The site on this thioredoxin family protein from Eubacteriales poses a mixed chemical problem. A loop tryptophan and nearby proline and methionine side chains offer nonpolar surface, but they lie among acidic and basic residues that are costly to bury without polar partners. Every structure and outcome described here was computed, not measured.

Target sequence: MAVKQIDPKSFEAEVSRSELPVLLEFYASWCPRCAMMEDVLEQFTAEQSGRIKVYSMEEEQAAQLMEYYGVDRVPAFLAFYNGKVTGVIVGGTSKEALESMFRRK

Starting antibody Fv: VH: EVQLVESGGGLVQPGGSLRLSCAASGFTFSSYPMSWVRQAPGKGLEWVANISEKGEMTYYLDSLKGRFTISRDNAKNSLYLQMNSLRAEDTAVYYCARIDPDLGFALDPWGQGTLVTVSS VL: DIQMTQSPSSLSASVGDRVTITCRASQGIYKYLAWYQQKPGKAPKLLLYAASSLQSGVPSRFSGSGSGTDFTLTISSLQPEDFATYYCQQAFDVLWTFGQGTKVEIK

This is the structural model for those sequences.
Amino acid sequence: MAVKQIDPKSFEAEVSRSELPVLLEFYASWCPRCAMMEDVLEQFTAEQSGRIKVYSMEEEQAAQLMEYYGVDRVPAFLAFYNGKVTGVIVGGTSKEALESMFRRK
Amino acid sequence: EVQLVESGGGLVQPGGSLRLSCAASGFTFSSYPMSWVRQAPGKGLEWVANISEKGEMTYYLDSLKGRFTISRDNAKNSLYLQMNSLRAEDTAVYYCARIDPDLGFALDPWGQGTLVTVSS
Amino acid sequence: DIQMTQSPSSLSASVGDRVTITCRASQGIYKYLAWYQQKPGKAPKLLLYAASSLQSGVPSRFSGSGSGTDFTLTISSLQPEDFATYYCQQAFDVLWTFGQGTKVEIK
């Protein structure tokens, strides 16, 4: 399942005001490590359909958001619940690590 | 003909500042991320910094973060490196280079380099 | 950080010799590895990209192989103009690194 791209103009509606948890990836087109994440994110998106919204945003558009959330390189992954960041991964990661950001006990 | 020409090198005292420039021609500058790489005398190549196509994202060798700033002006086809709080170990030839996505993000071409000497 | 280790640091060879230089990455970088040639007083020149793809204008005696962590640059029959220093470089991560270089000298 392909990962939807959003821009900063949609961030408030799609992420901050989302009723579902959100995974947001920041990436760059000139970043091979980011390209390796595509299959991981597509599998995660398919498995979490209806439970977690998954978006990606290209770094040129994301620069101000990245600065705001204290993220200084790509790939980066932010988990959101009710508009608040509850998990951050910077660097290449696994589907299991992404899943763990949304597990609550 | 794709060309990169660096300028702005010279002799500077420790703690001083320099701004390097790199003039690009023969290609659509705004379509390429860019890089600075340095080489201390008699030493190997050391990556300094990269900048995205529009200049919104920058990446640095950790030891240089906070002292060096990479920037670009796409209207002027120019890449810059602002170097502050210079130290003797910053003495090197500084190269600008184009990051080419069609070449597996390898650096091609390189400029001829500009020498920065930090000495009392 | 991804560390790049070249072997050997230097070698001596004669014209016509087969020369092999290795580069090892501290973690898998797939094929995102470039090789550069540098002659004294000159800027580096791209030889190979994506581990094994030959840059335009580079003689076919240069070849590259490897993926993952172990990479090789081979010069099949060394020519006088090939006496230079060679560097590998990873472009897999956004934080880039070069190998320390291999100097190829006249025997």

Numbering is sequential along each chain, not by an antibody scheme. In the starting model, all three heavy-chain CDRs gathered around target W30, and CDR-H2 also engaged the target's acidic pair, E59 and E60. The light chain covered target P32, R33 and M36. Each round was built on, and compared with, the best design so far, called the template.

## Round 1: CDR-H2

Heavy-chain T58S scored above the starting design and became the template. Neither threonine nor serine kept a steady contact with the target, so the contacts do not explain why removing a methyl group helped.

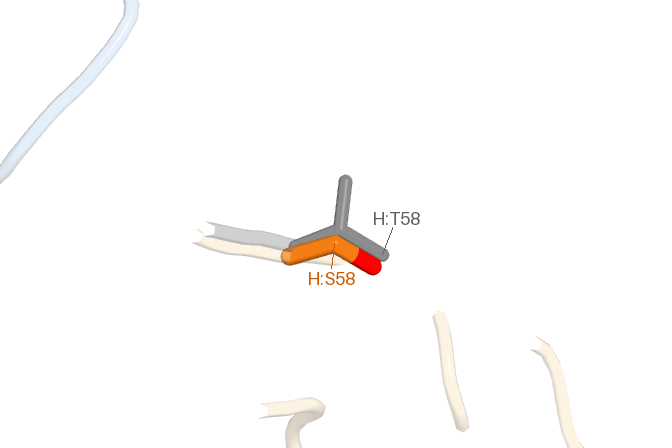
Heavy-chain T58S, with the old side chain gray and the new one orange; target residues, blue in close-ups, are too distant to appear here. Here and below, any dashes link polar atoms that lie close in one sampled model; the discussion ignores those that don't recur across predictions.

## Round 2: CDR-H2 and CDR-L3

Heavy-chain I51V + M57L with light-chain F92E + D93V ranked far worse, and no reliable binding pose emerged. In the template, heavy-chain I51 grazed target W30, and heavy-chain M57 lay against target E59, A63 and M66. Light-chain F92 covered target P32, R33 and M36, while light-chain D93 formed a salt bridge with that arginine. Losing both the ring and the bridge was a plausible cause, but no edit was isolated.

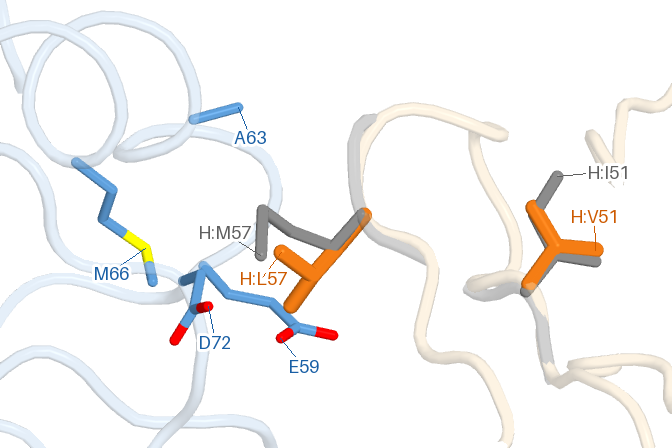
Heavy-chain M57L + I51V laid onto the template's pose, with target E59, A63, M66 and D72.

## Round 3: CDR-L1

Light-chain Y30N ranked about level with the template and was not kept. Tyrosine had rested on target M36, which the shorter asparagine hardly reached, suggesting that this packing contributed little.

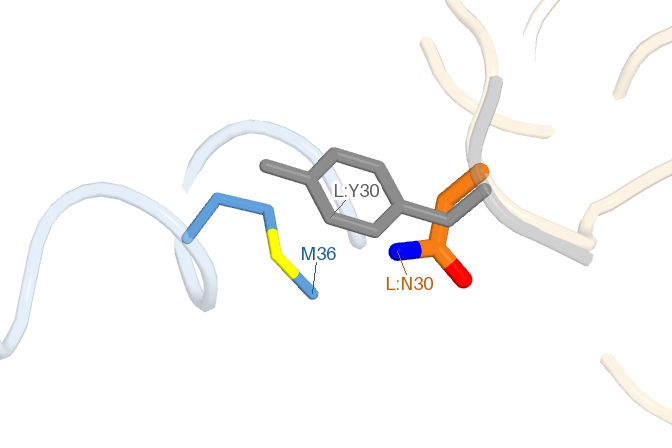
Light-chain Y30N beside target M36.

## Round 4: CDR-H2

With heavy-chain G55L, the design scored far below the template. Leucine pressed against target E60, which glycine had only brushed, and light-chain L95 reached target R73. However, heavy-chain P33 and N50 lost their packing on target W30, as did heavy-chain S52 on target E60. The loop may have needed glycine's small size or backbone freedom to sit properly.

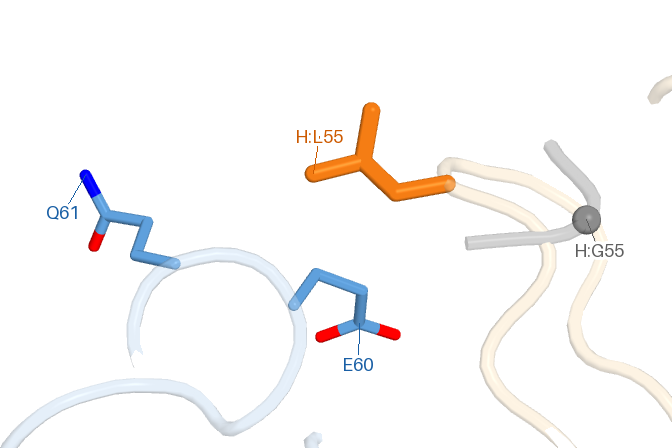
Heavy-chain G55L with target E60 and Q61, the old binder laid onto the new pose.

## Round 5: CDR-H3

Heavy-chain F105V ranked better and was carried forward. Phenylalanine had touched target W30 and P32, whereas valine kept only the proline. Meanwhile, heavy-chain P101 gained contact with target W30 and heavy-chain S52 lost it. The benefit may have come from this repacking around the tryptophan.

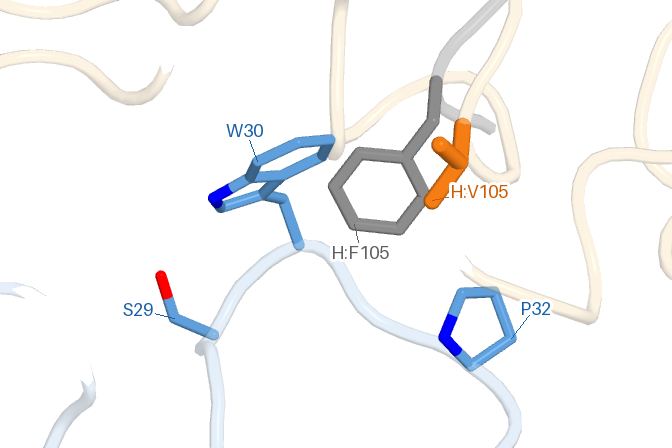
Heavy-chain F105V with target S29, W30 and P32.

## Round 6: CDR-H2

On its own, heavy-chain I51V left the ranking essentially unchanged, and the template stood. Isoleucine's glancing touch on target W30 disappeared at no evident cost, making this edit an unlikely sole cause of the drop in round 2.

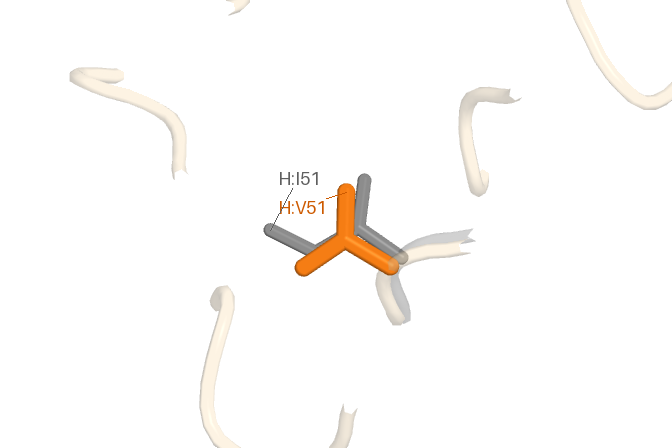
Heavy-chain I51V, with no target residue near enough to draw.

## Round 7: CDR-L1

Light-chain Y30H scored about the same as the template and was not adopted. Histidine lay against target M36 as tyrosine had. Together with round 3, this pointed to a tolerant position.

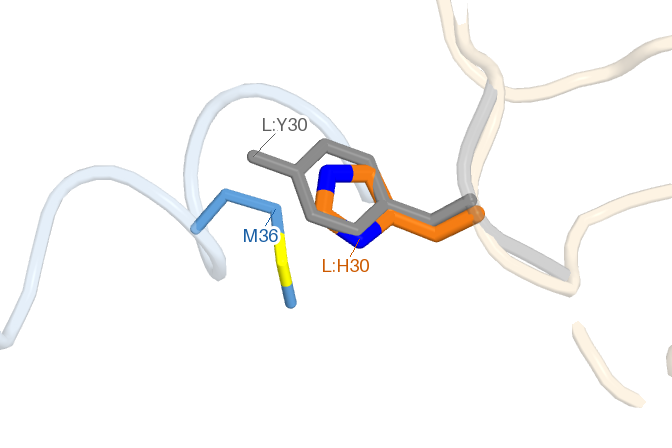
Light-chain Y30H beside target M36.

## Round 8: CDR-H1

Heavy-chain P33F ranked far worse. Proline had set its compact ring against target W30, and the variant could not be placed on the target with confidence. Phenylalanine may have crowded the tryptophan, or the loop may have depended on proline's rigidity.

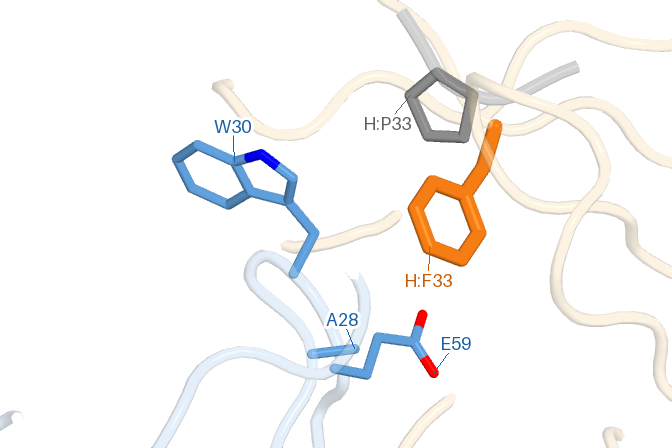
Heavy-chain P33F with target A28, W30 and E59.

## Round 9: CDR-H2

The heavy-chain K54N variant scored below the template. Asparagine preserved lysine's packing and backbone hydrogen bond with target E60. Heavy-chain E56, however, lost its own packing and backbone bond there, while heavy-chain E53 came to rest against the same glutamate. Removing a positive charge from this acidic cluster probably worsened repulsion.

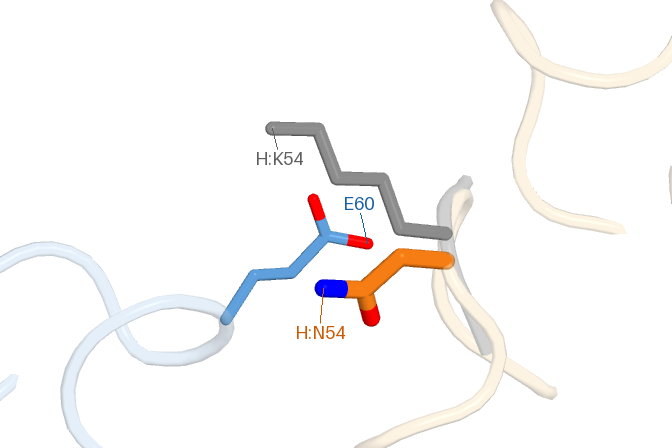
Heavy-chain K54N beside target E60.

## Round 10: CDR-L3

Light-chain F92Y ranked on a par with the template, so phenylalanine stayed. Tyrosine retained the packing on target P32 and R33 and the backbone-to-backbone hydrogen bond with the latter, but lost target M36. Again, contact with that methionine appeared dispensable.

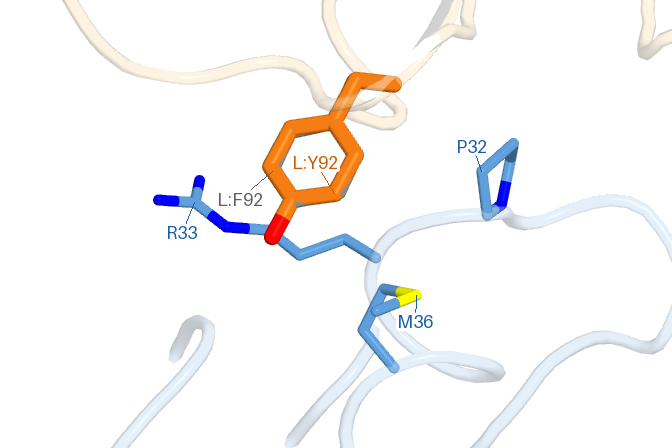
Light-chain F92Y with target P32, R33 and M36.

## Round 11: CDR-H2

Heavy-chain E53P + M57R scored above the template and replaced it. Arginine kept methionine's packing on target E59, A63 and M66, adding a salt bridge to target E59 and a hydrogen bond to the backbone of target D72.

Proline, which only skimmed target W30 and E60, removed a negative charge close to the latter. The backbone hydrogen bond from this position to target E60 was lost, but heavy-chain G55 supplied another. Both edits plausibly suited the acidic patch, and their contributions were not separated.

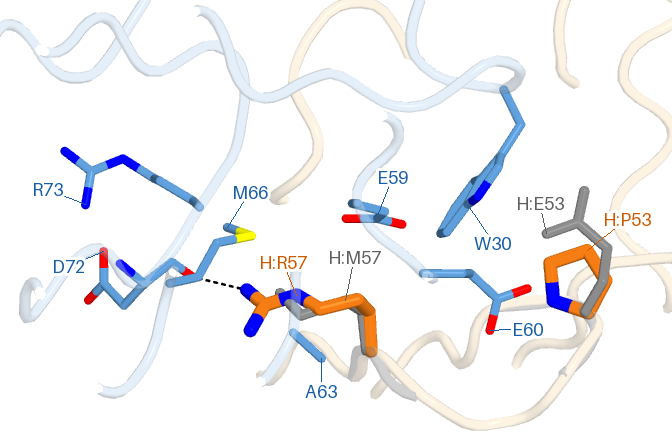
Heavy-chain E53P + M57R with target W30, E59, E60, A63, M66 and D72.

## Round 12: CDR-H2, CDR-H3 and CDR-L3

Heavy-chain E56L + V105F with light-chain V94T + W96Y ranked better, and all four edits entered the template. Heavy-chain L56 kept the packing and backbone hydrogen bond with target E60 without bringing a like charge. The restored heavy-chain F105 again spanned target W30 and P32. Light-chain position 94 switched from target C31 and R73 to W30, while light-chain position 96 had no steady contact before or after.

Elsewhere, heavy-chain R57 gained packing on target E60, heavy-chain Y59 left target R73, and heavy-chain P101 left target W30. Charge relief and repacking of the tryptophan were both possible reasons, and the result did not show that phenylalanine itself was preferable to valine.

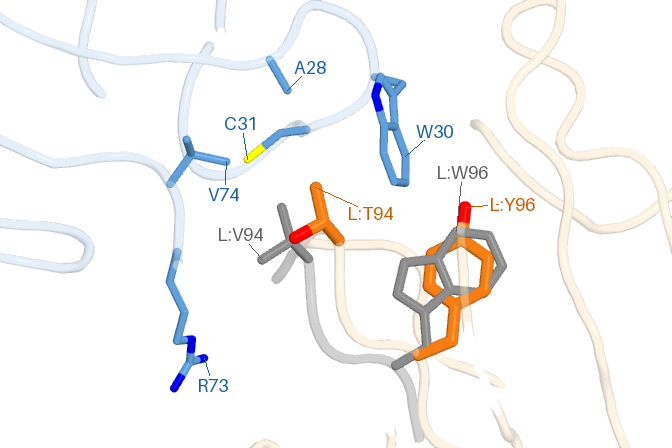
Light-chain V94T + W96Y with target A28, W30, C31, R73 and V74.

## Round 13: CDR-H1

Heavy-chain P33Q scored far below the template. Glutamine still touched target W30, but heavy-chain N50, Y59 and I99 all came away from it. New contacts from heavy-chain P53 to target W30 and from light-chain T94 to target C31 did not compensate. Read alongside round 8, this suggested that the original proline helped seat the tryptophan among its other partners.

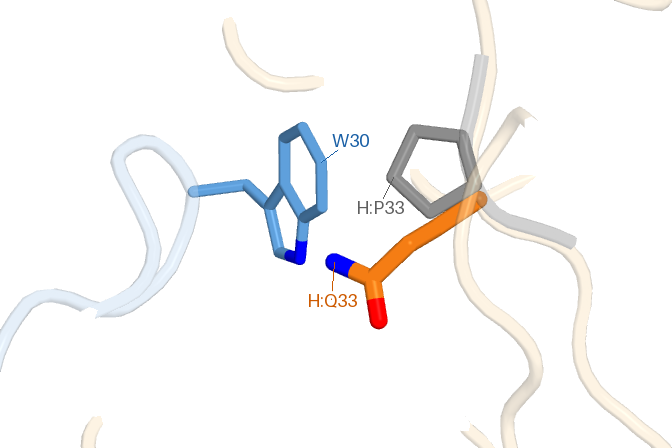
Heavy-chain P33Q beside target W30.

## Round 14: CDR-H2, CDR-H3 and CDR-L1

Combining heavy-chain N50Y + R57H + F105S with light-chain Y30W gave a design that ranked worse. Tyrosine kept asparagine's packing on target W30, reached target E59 and hydrogen-bonded to both. Histidine retained the bond to the target D72 backbone, but exchanged arginine's salt bridge for a hydrogen bond and lost target E60 and A63. Serine still touched target W30 and P32 and bonded to the former's backbone, while the new light-chain tryptophan stayed on target M36.

Although heavy-chain P101 and light-chain T94 gained packing, heavy-chain S52 and Y59 lost target W30, and the latter also lost its bond to target E59. The new contacts seemed a poor exchange for the old, though no single edit could be blamed.

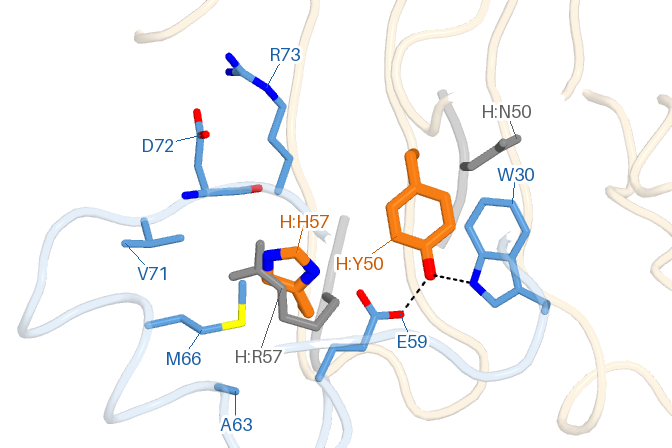
Heavy-chain N50Y + R57H with target W30, E59, A63, M66 and D72.

## Round 15: CDR-H2 and CDR-L3

Heavy-chain R57K with light-chain F92E + D93Y + L95K ranked far worse and gave no dependable pose. Lysine kept the heavy-chain arginine's charge but lacked its broad hydrogen-bonding group. As in round 2, the light chain gave up the ring and the acid that had engaged target R33. It also put a positive charge where leucine had touched target R73. Any of these changes could have contributed.

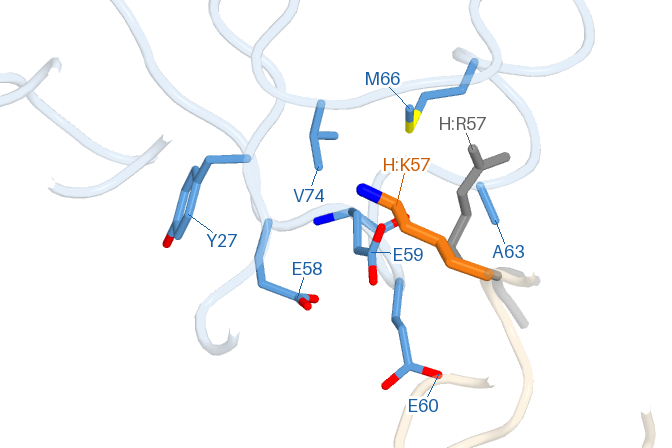
Heavy-chain R57K laid onto the template's pose, with target residues including E59, E60, A63 and M66.

## Round 16: CDR-H2

Tried alone, heavy-chain N50Y scored far below the template. Tyrosine traded asparagine's packing on target W30 for a hydrogen bond to target E59. Heavy-chain R57 lost its salt bridge and its bond to target D72, and heavy-chain S52 left target W30, although heavy-chain P53 and Y59 gained packing. The larger side chain probably intruded on the network around target E59, with the accompanying edits in round 14 softening the damage.

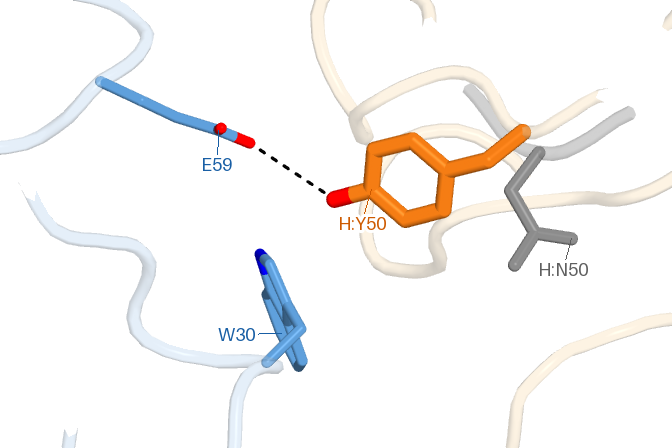
Heavy-chain N50Y with target W30 and E59.

## Round 17: CDR-H2 and CDR-L3

Heavy-chain N50R + light-chain D93V ranked far worse, with no convincing pose. A long, charged side chain replaced the small asparagine beside target W30, and valine removed the salt-bridge partner of target R33. Either change could have been responsible.

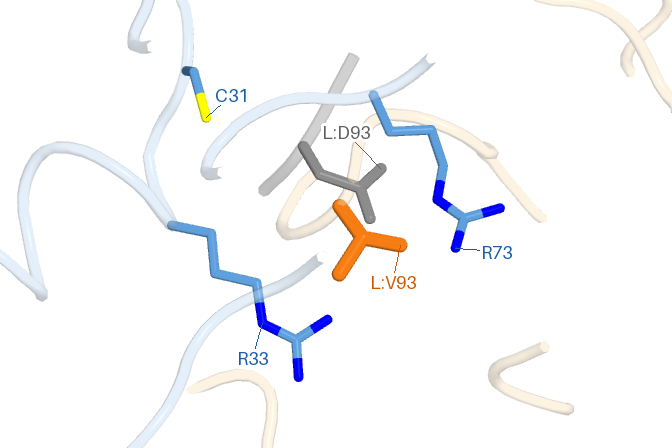
Light-chain D93V with target C31, R33 and R73.

## The resulting design

The round 12 design was the best overall, ranking far better than the start with a confidently predicted interface. It carried heavy-chain E53P + E56L + M57R + T58S and light-chain V94T + W96Y, with heavy-chain position 105 back at phenylalanine.

Final sequence: VH: EVQLVESGGGLVQPGGSLRLSCAASGFTFSSYPMSWVRQAPGKGLEWVANISPKGLRSYYLDSLKGRFTISRDNAKNSLYLQMNSLRAEDTAVYYCARIDPDLGFALDPWGQGTLVTVSS VL: DIQMTQSPSSLSASVGDRVTITCRASQGIYKYLAWYQQKPGKAPKLLLYAASSLQSGVPSRFSGSGSGTDFTLTISSLQPEDFATYYCQQAFDTLYTFGQGTKVEIK

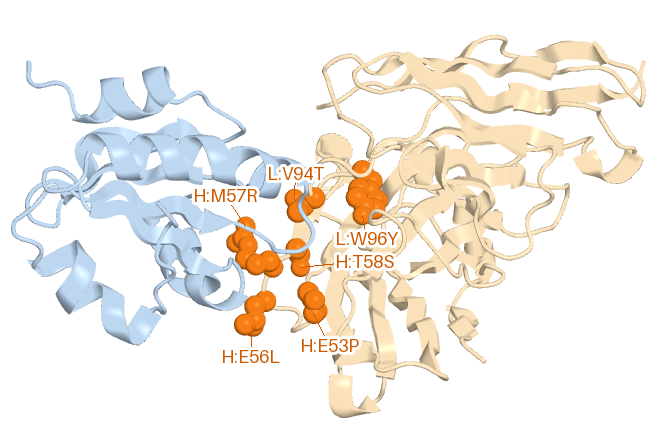
The final complex, with the target pale blue, the binder pale orange and side chains that differ from the start as orange spheres.

## What this target wants

The predictions favored a close fit around target W30, formed by heavy-chain P33, N50, S52, Y59, I99 and F105 with light-chain T94. Heavy-chain P33 and N50 were best left compact, since every variant that enlarged either ranked worse, even when it added hydrogen bonds. Heavy-chain position 105 accommodated either valine or phenylalanine.

Opposite target E59 and E60, they favored a CDR-H2 without acids at heavy-chain positions 53 and 56, although those changes were only tested in combinations. The preferred loop kept heavy-chain K54 and G55, offered backbone hydrogen bonds to target E60, and used heavy-chain R57 for both packing and a salt bridge. Replacing that glycine with leucine was heavily penalized.

At target P32 and R33, the favored designs had an aromatic residue at light-chain position 92 and aspartate at 93. Every variant lacking that aspartate lost its predicted pose, but each carried other edits too. Light-chain position 30, facing target M36, offered the clearest freedom to vary.